# Side-chain replacements in a nanobody against a plant tyrosine--tRNA ligase

A helical tyrosine is the landmark of this site on tyrosine--tRNA ligase from Mesangiospermae, since all three binding loops of the starting nanobody (VHH) meet it. All structures, and every gain or loss of binding described here, come from computation and have not been checked by experiment.

Target sequence: MLPGLQQGQEKMSKSDPSSSIFMEDKKDEVIRKIQEAYCPLKIVQGNPCLEYIKFIIFPWSNDFKVERSAANGGDKTYTSHEELIADYAEEKLHPADLKPALSKALNKILQVIAFSCLF

Starting nanobody: QVQLVESGGGLVQAGDSLRVSCAGSGFPLFLFALGWFRQAPGKEREFVASIAISGSTEYADSVRGRFTISRDNAESMMYLQMNSLKPEDTAVYYCAAGLPLRGGPFREEDVDYWGQGTQVTVSS

The predicted pose of the binder on its target:
């Protein structure tokens, strides 16, 4: 369970139109920033994209889902950090497929937090 | 609207301790790396401390061993405990938040959101 979920509810007003616009802007900002993120091929150490998956995505979702073309290895759901970093280090998962998956996972978390603030 | 608001600054004597706080609103703070920067009169803003999404901390050499950064994601708060304060610690202290997607240490170029600052003055 992510430690900030209940507190996110306290920081957002469900009746504030600026809060709704902010959450949409934040999702777009997340996508843009991840597209530009440092995520070198094969390199696990010091890779902030893999850090987000380890410290945010796995604790929240218990998995990390990658959607990609069959030519790039097809869809795969990772259920452990160890499985993920092994594939990444072996070039079985490319940054070009990892980054959209990370963006989708983070924005799903943001959507849940925004929904909770609206109740 | 994203806001960071510092509090807890003030006038203290050399050798004293002071805790400054940063309250975040308008976004889920746990997604960000957080940090403290400071600016003394006539000087450039400088890094003081940071805390990553992992909880790992980093400190400028001038404050290491005296200052402690912490975060409370549940309360959307970040803190800087400043012990053994010196006159050279006198500055406006700014809290900062950003997505740390560049790699490497959290620095000013990684900051997406700044607070307005809180004055800390240490008299001899």
């Amino acid at each position: 369970m992510l430690p900030g979920l209940q507190q996110g509810q306290e920081k957002m007003s469900k009746s504030d139109p600026s809060s709704s616009i902010f959450m949409e802007d934040k999702k777009d900002e997340v996508i843009r920033k991840i597209q530009e993120a440092y995520c070198p091929l094969k390199i696990v150490q010091g890779n902030p994209c893999l850090e987000y998956i380890k410290f945010i995505i796995f604790p929240w979702s218990n998995d990390f889902k990658v959607e990609r073309s069959a030519a790039n290895g097809g869809d795969k759901t990772y259920t452990s950090h160890e499985e993920l970093i092994a594939d990444y280090a072996e070039e079985k998962l490319h940054p070009a497929d990892l980054k959209p998956a990370l963006s989708k996972a983070l924005n799903k978390i943001l959507q849940v937090i925004a929904f909770s603030c609206l109740f | 609207q994203v806001q960071l608001v510092e509090s807890g600054g003030g006038l203290v004597q050399a050798g004293d301790s002071l805790r400054v706080s940063c309250a975040g609103s308008g976004f889920p703070l746990f997604l960000f790396a957080l940090g403290w920067f400071r600016q003394a009169p006539g000087k450039e803003r400088e890094f003081v401390a940071s805390i990553a999404i992992s909880g790992s901390t980093e400190y400028a050499d001038s404050v290491r061993g005296r200052f402690t950064i912490s975060r409370d994601n549940a309360e959307s708060m970040m803190y800087l405990q400043m012990n053994s304060l010196k006159p050279e610690d006198t500055a406006v202290y700014y809290c900062a938040a950003g997505l740390p997607l560049r790699g490497g240490p959290f620095r000013e170029e990684d900051v997406d959101y700044w607070g307005q600052g809180t004055q800390v003055t240490v008299s001899s």

Residues are numbered sequentially along each chain, without an antibody scheme. The landmark, target Y52, hydrogen-bonds to the backbone of binder L31 in CDR1 and touches binder I53 in CDR2 and P100 and L101 in CDR3. Each step modifies the incumbent, the best design so far.

## F30Y and Y113F

With F30Y in CDR1 and Y113F in CDR3, predicted affinity falls sharply. Binder F30 lies against target I56 and I113, whereas the more polar tyrosine meets W60 in a shifted pose. Removing the hydroxyl of binder Y113 trades hydrogen bonds to target K26 and E29 for packing against F22 and K26. Either replacement could be responsible.

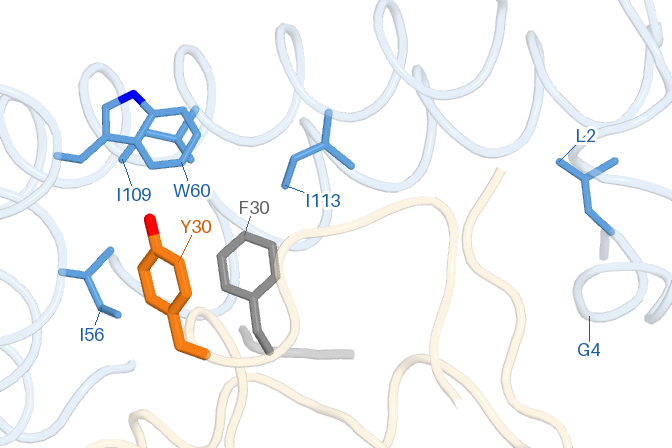
F30Y is shown near target I56, W60 and I113, with the old side chain gray, the new one orange and target residues blue. Dashes in these pictures mark polar contacts in a single prediction; the description keeps to bonds found in a majority of the models.

## R102G and D112A

The CDR3 pair R102G and D112A is far inferior by the score. In the incumbent, R102 only grazes target Y38, while D112 forms a salt bridge with target K33. The variant cannot be placed reliably, so the missing charge and a more flexible loop are only candidate explanations.

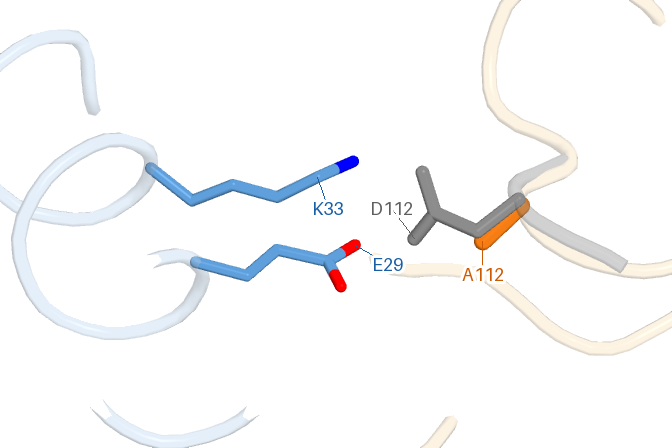
D112A is overlaid on the earlier pose beside target E29 and K33.

## D112W

Computed binding goes down steeply with D112W alone. Tryptophan removes a like charge near target E29, but it is bulky and cannot form the salt bridge to K33. No dependable pose emerges, though the result suggests that an acid is useful here.

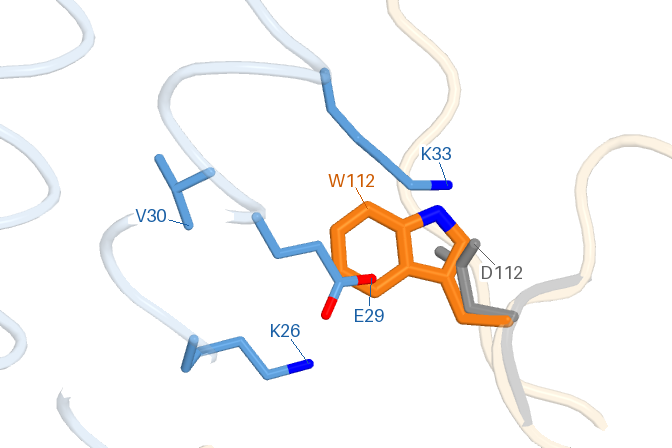
D112W is laid onto the earlier pose near target K26, E29, V30 and K33.

## S54W and G103W

Introducing S54W in CDR2 and G103W in CDR3 makes predicted affinity fall heavily. Binder W54 keeps the serine's contact with target F55 and adds P48 and E51. Binder W103 presses on target Y38, G46 and P48, which glycine scarcely reaches. However, the pose shifts and CDR1 loses contacts with target L110 and I113, possibly outweighing the new packing.

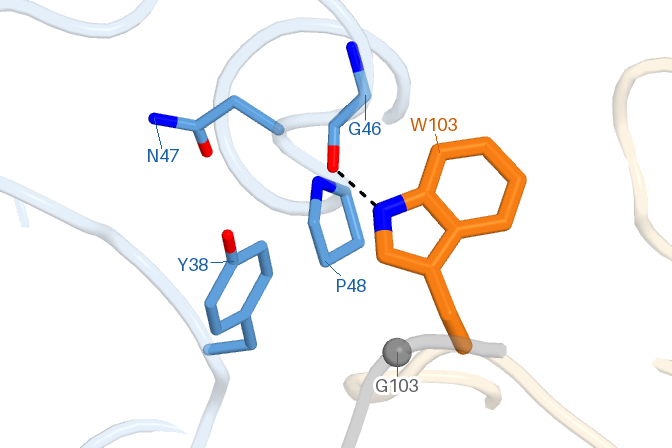
G103W appears with target Y38, G46, N47 and P48.

## P28E, F30W and R102H

A variant carrying P28E and F30W in CDR1 and R102H in CDR3 is much inferior by the score. Glutamate retains the proline's contact with target I113 but loses L110, and tryptophan keeps target I56 while exchanging I113 for W60. Histidine, like arginine, merely brushes target Y38. Poorer coverage of the nonpolar patch around L110 and I113 is a plausible cause.

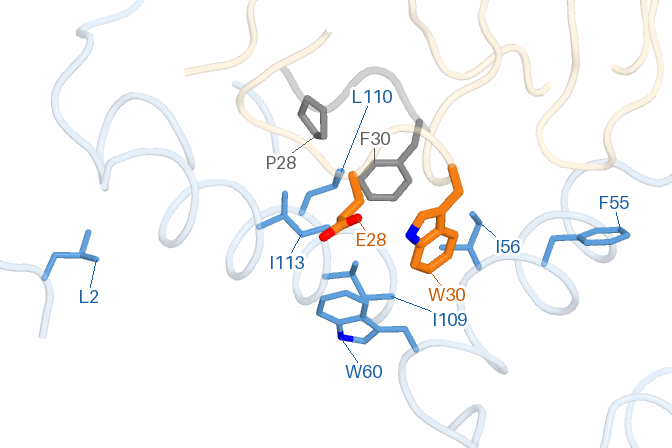
F30W and P28E are shown with target I56, W60, L110 and I113.

## L31N and G103W

When L31N in CDR1 accompanies G103W, computed binding drops a long way. The incumbent's L31 rests on target L110, a greasy partner poorly suited to asparagine, and tryptophan again adds bulk near target Y38. The variant's placement is uncertain, and the two effects cannot be separated.

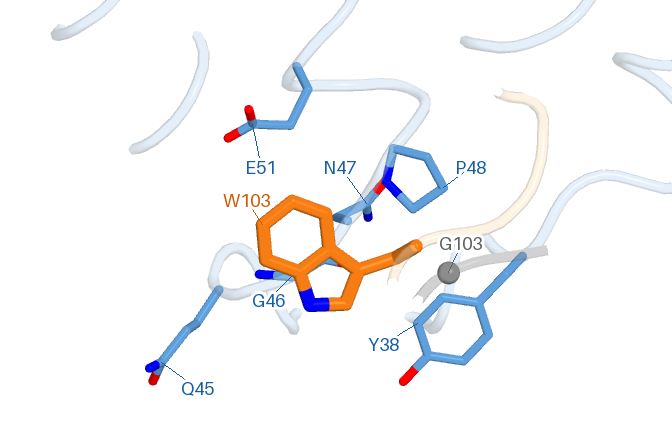
G103W is superimposed on the earlier pose near target Y38, G46 and P48.

## E58D and L99F

With E58D in CDR2 and L99F in CDR3, predicted affinity rises, and this variant succeeds the starting design as incumbent. Position 58 has no persistent target contact with either acid. At position 99, leucine touches target K33 and the larger ring also reaches E29, although binder I53 loses target F55. The broader packing may help, but neither replacement is tested alone.

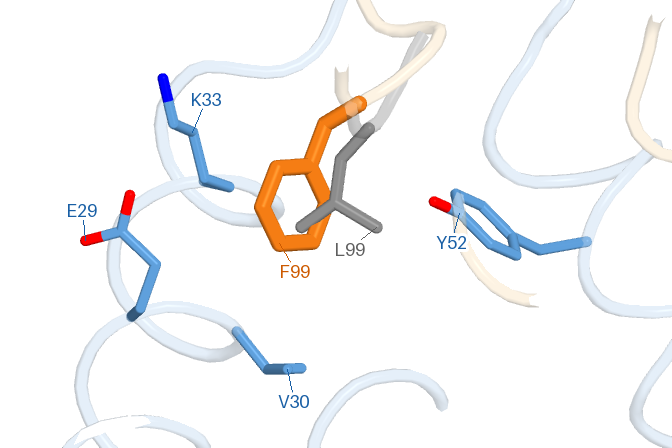
L99F is shown among target E29, V30, K33 and Y52.

## D112E

D112E is superior by the score and is carried forward. Aspartate pairs with target K33, whereas glutamate, one methylene longer, lies against target F22 and hydrogen-bonds to the M23 backbone, despite the nearby charge of E24. The pose shifts: binder F27 leaves target K26 for M23, I113 and A114, and binder F30 releases target I56 and I113. The gain may reflect this reseating as much as the new hydrogen bond.

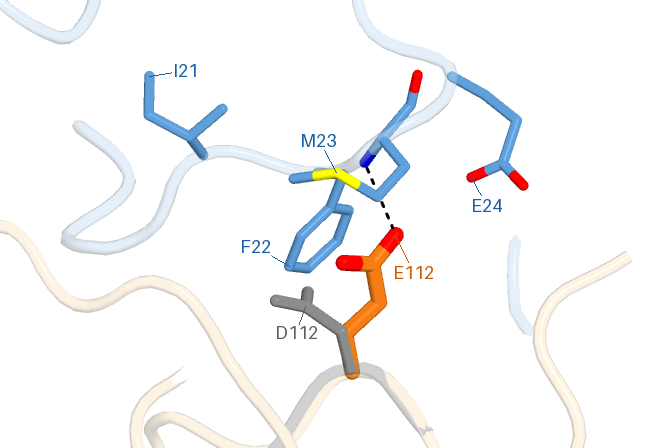
D112E appears beside target I21, F22, M23 and E24, with the old binder laid onto the new pose.

## I53K

Predicted affinity falls steeply on introducing I53K in CDR2. In the incumbent, isoleucine nestles against target Y52, F55 and I56. Burying a charge among these aromatic and aliphatic groups is probably costly, although the variant yields no trustworthy pose to show it.

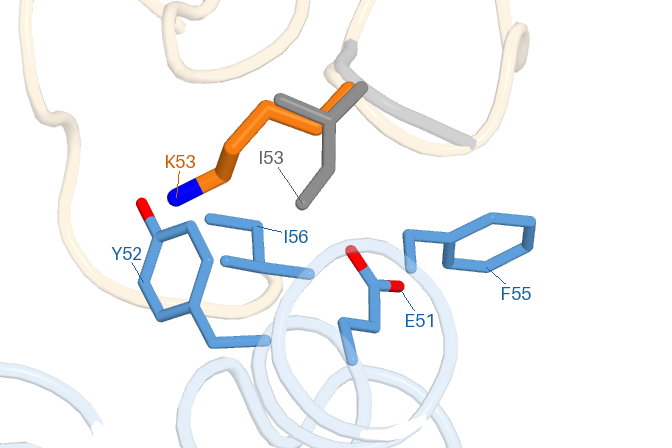
I53K is overlaid on the earlier pose with target E51, Y52, F55 and I56.

## F99L

The reversal F99L sends computed binding far down. In the current pose, binder F99 contacts target I21, M23, Y52, I56 and L106. Leucine preserves the backbone hydrogen bond with I21 but no longer reaches M23 or L106. It appears to underfill this hydrophobic pocket, and new hydrogen bonds to target Y52 and S20 evidently do not compensate.

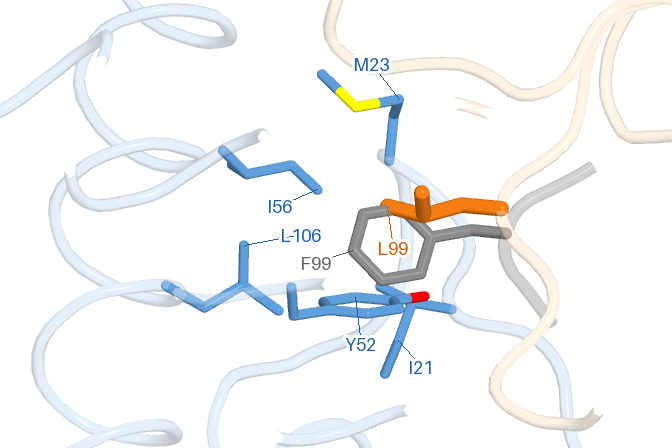
F99L is shown among target I21, M23, Y52, I56 and L106.

## F99I, G103Y and E112N

Together, the CDR3 replacements F99I, G103Y and E112N are markedly inferior by the score. They remove the ring from the same pocket, enlarge a residue that skims target Y38 and G46, and shorten and neutralize the side chain bonded to target M23. Without a reliable pose, the cause stays unresolved.

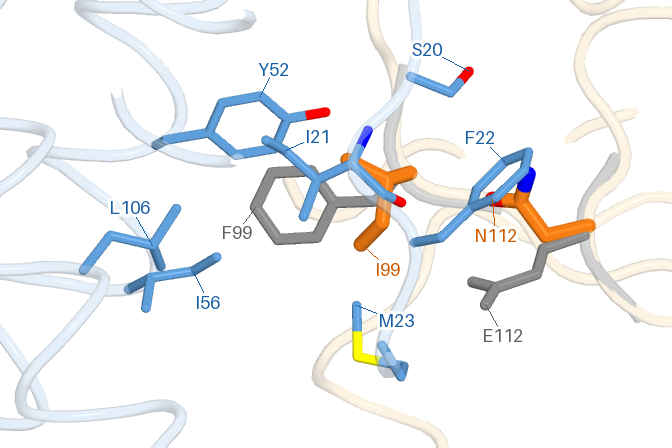
F99I and E112N are laid onto the earlier pose near target I21, F22, M23 and Y52.

## L101S

L101S in CDR3 brings a large fall in predicted affinity. Leucine touches target S19, S20, I21, K33, I34 and A37, and its backbone bonds to those of S19 and Y38. Serine keeps only the A37 contact and the Y38 bond, and the pose shifts. A small polar group seems unable to replace this hydrophobic anchor.

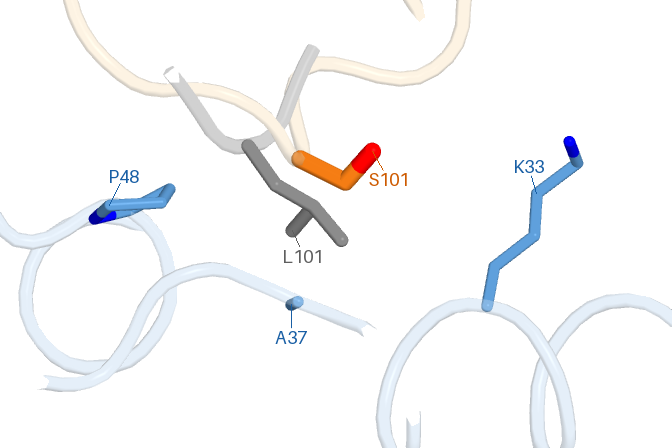
L101S appears with target K33, A37 and P48, the old binder overlaid on the new pose.

## L29F, F99L and G103P

Computed binding goes up with L29F in CDR1 plus F99L and G103P in CDR3, and all three enter the incumbent. The nanobody adopts a different pose, in which residue 99 leaves the pocket around target I21 for V30, K33 and I34. Proline settles against target Y38 and G46, which glycine hardly touches, and may stiffen the loop. Residue 29 makes no lasting target contact before or after. Since F99L alone is unfavorable, one or both companions presumably account for the gain.

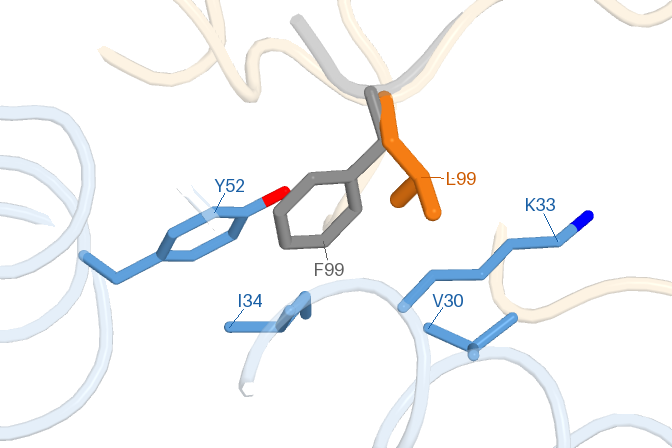
F99L is shown with target V30, K33, I34 and Y52, the old binder laid onto the new pose.

## L31Y and R102Y

By the score, L31Y in CDR1 with R102Y in CDR3 is far inferior. Binder L31 contacts target Y52, I56 and L110. In the resulting different pose, Y31 meets target I56, W60 and I113 and lacks the backbone bond to Y52. Binder Y102 turns the arginine's glancing contacts into packing with target S19, A37 and Y38 and a hydrogen bond to the E36 backbone. These additions apparently fail to offset the rearrangement.

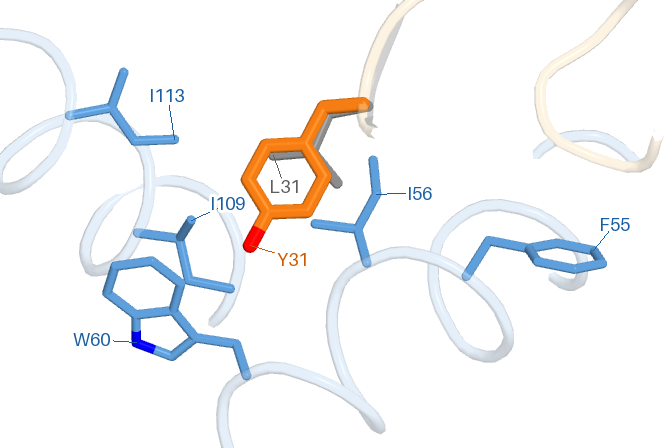
L31Y appears near target I56, W60 and I113, with the old binder superimposed on the new pose.

## L101F

Predicted affinity falls greatly with L101F. The ring keeps the leucine's contacts with target K33, I34, A37 and Y38 and adds Y52. Yet the pose shifts, separating binder F27, P28 and F30 from target K26, V30 and I109, respectively. Extra volume at this anchor may unseat CDR1.

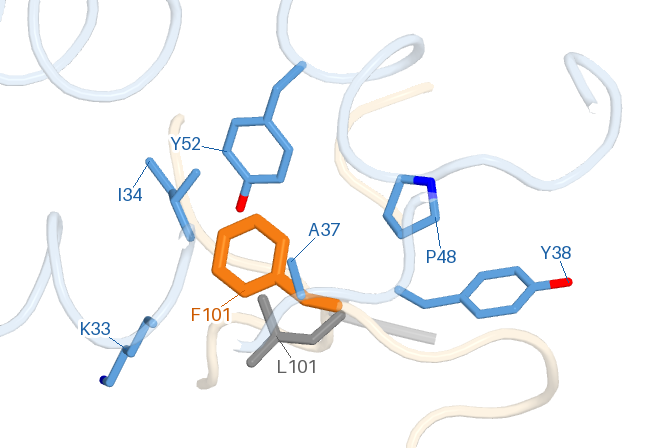
L101F is shown among target K33, I34, A37, Y38 and Y52.

## The resulting design and the preferences of the site

The best design overall comes from the L29F, F99L and G103P step. It differs from the start by L29F, E58D, G103P and D112E, position 99 having returned to leucine. It is far superior to the start by the score, and its interface is predicted with confidence.

Final nanobody: QVQLVESGGGLVQAGDSLRVSCAGSGFPFFLFALGWFRQAPGKEREFVASIAISGSTDYADSVRGRFTISRDNAESMMYLQMNSLKPEDTAVYYCAAGLPLRPGPFREEDVEYWGQGTQVTVSS

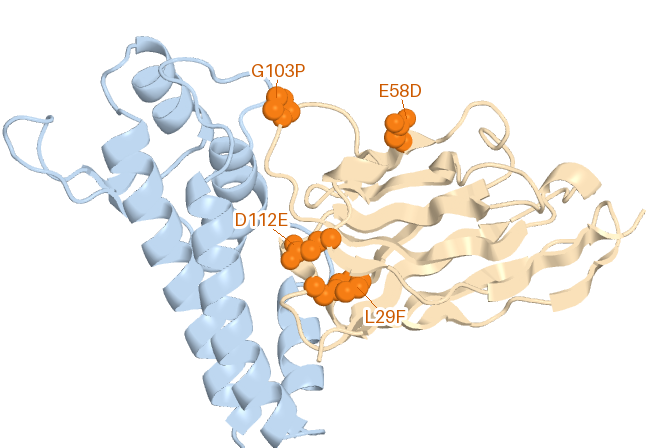
The final complex is shown with the target pale blue, the binder pale orange and side chains that differ from the start as orange spheres.

The predictions favor a largely nonpolar binder surface around target Y52. In CDR1, P28, F30 and L31 together cover target I56, I109, L110 and I113, and the L31 backbone bonds to Y52. In CDR2, hydrophobic I53 is preferred to lysine. In CDR3, position 101 favors leucine over both serine and phenylalanine, fitting against target K33, I34 and A37 with a backbone bond to Y38. Binder position 99 suits a hydrophobic residue whose best size depends on the pose, and compact P103 is accommodated beside target Y38. Binder position 112 favors an acid, with glutamate forming a salt bridge to target K33 in the final pose.

The predictions disfavor polar or charged groups at the hydrophobic anchors and loss of that acid. Large aromatics at binder positions 31, 54, 102 and 103 also fare poorly, though they are tested only in combinations. Added local contact tends not to improve computed binding when it comes with bulk that pulls CDR1 away from its partners.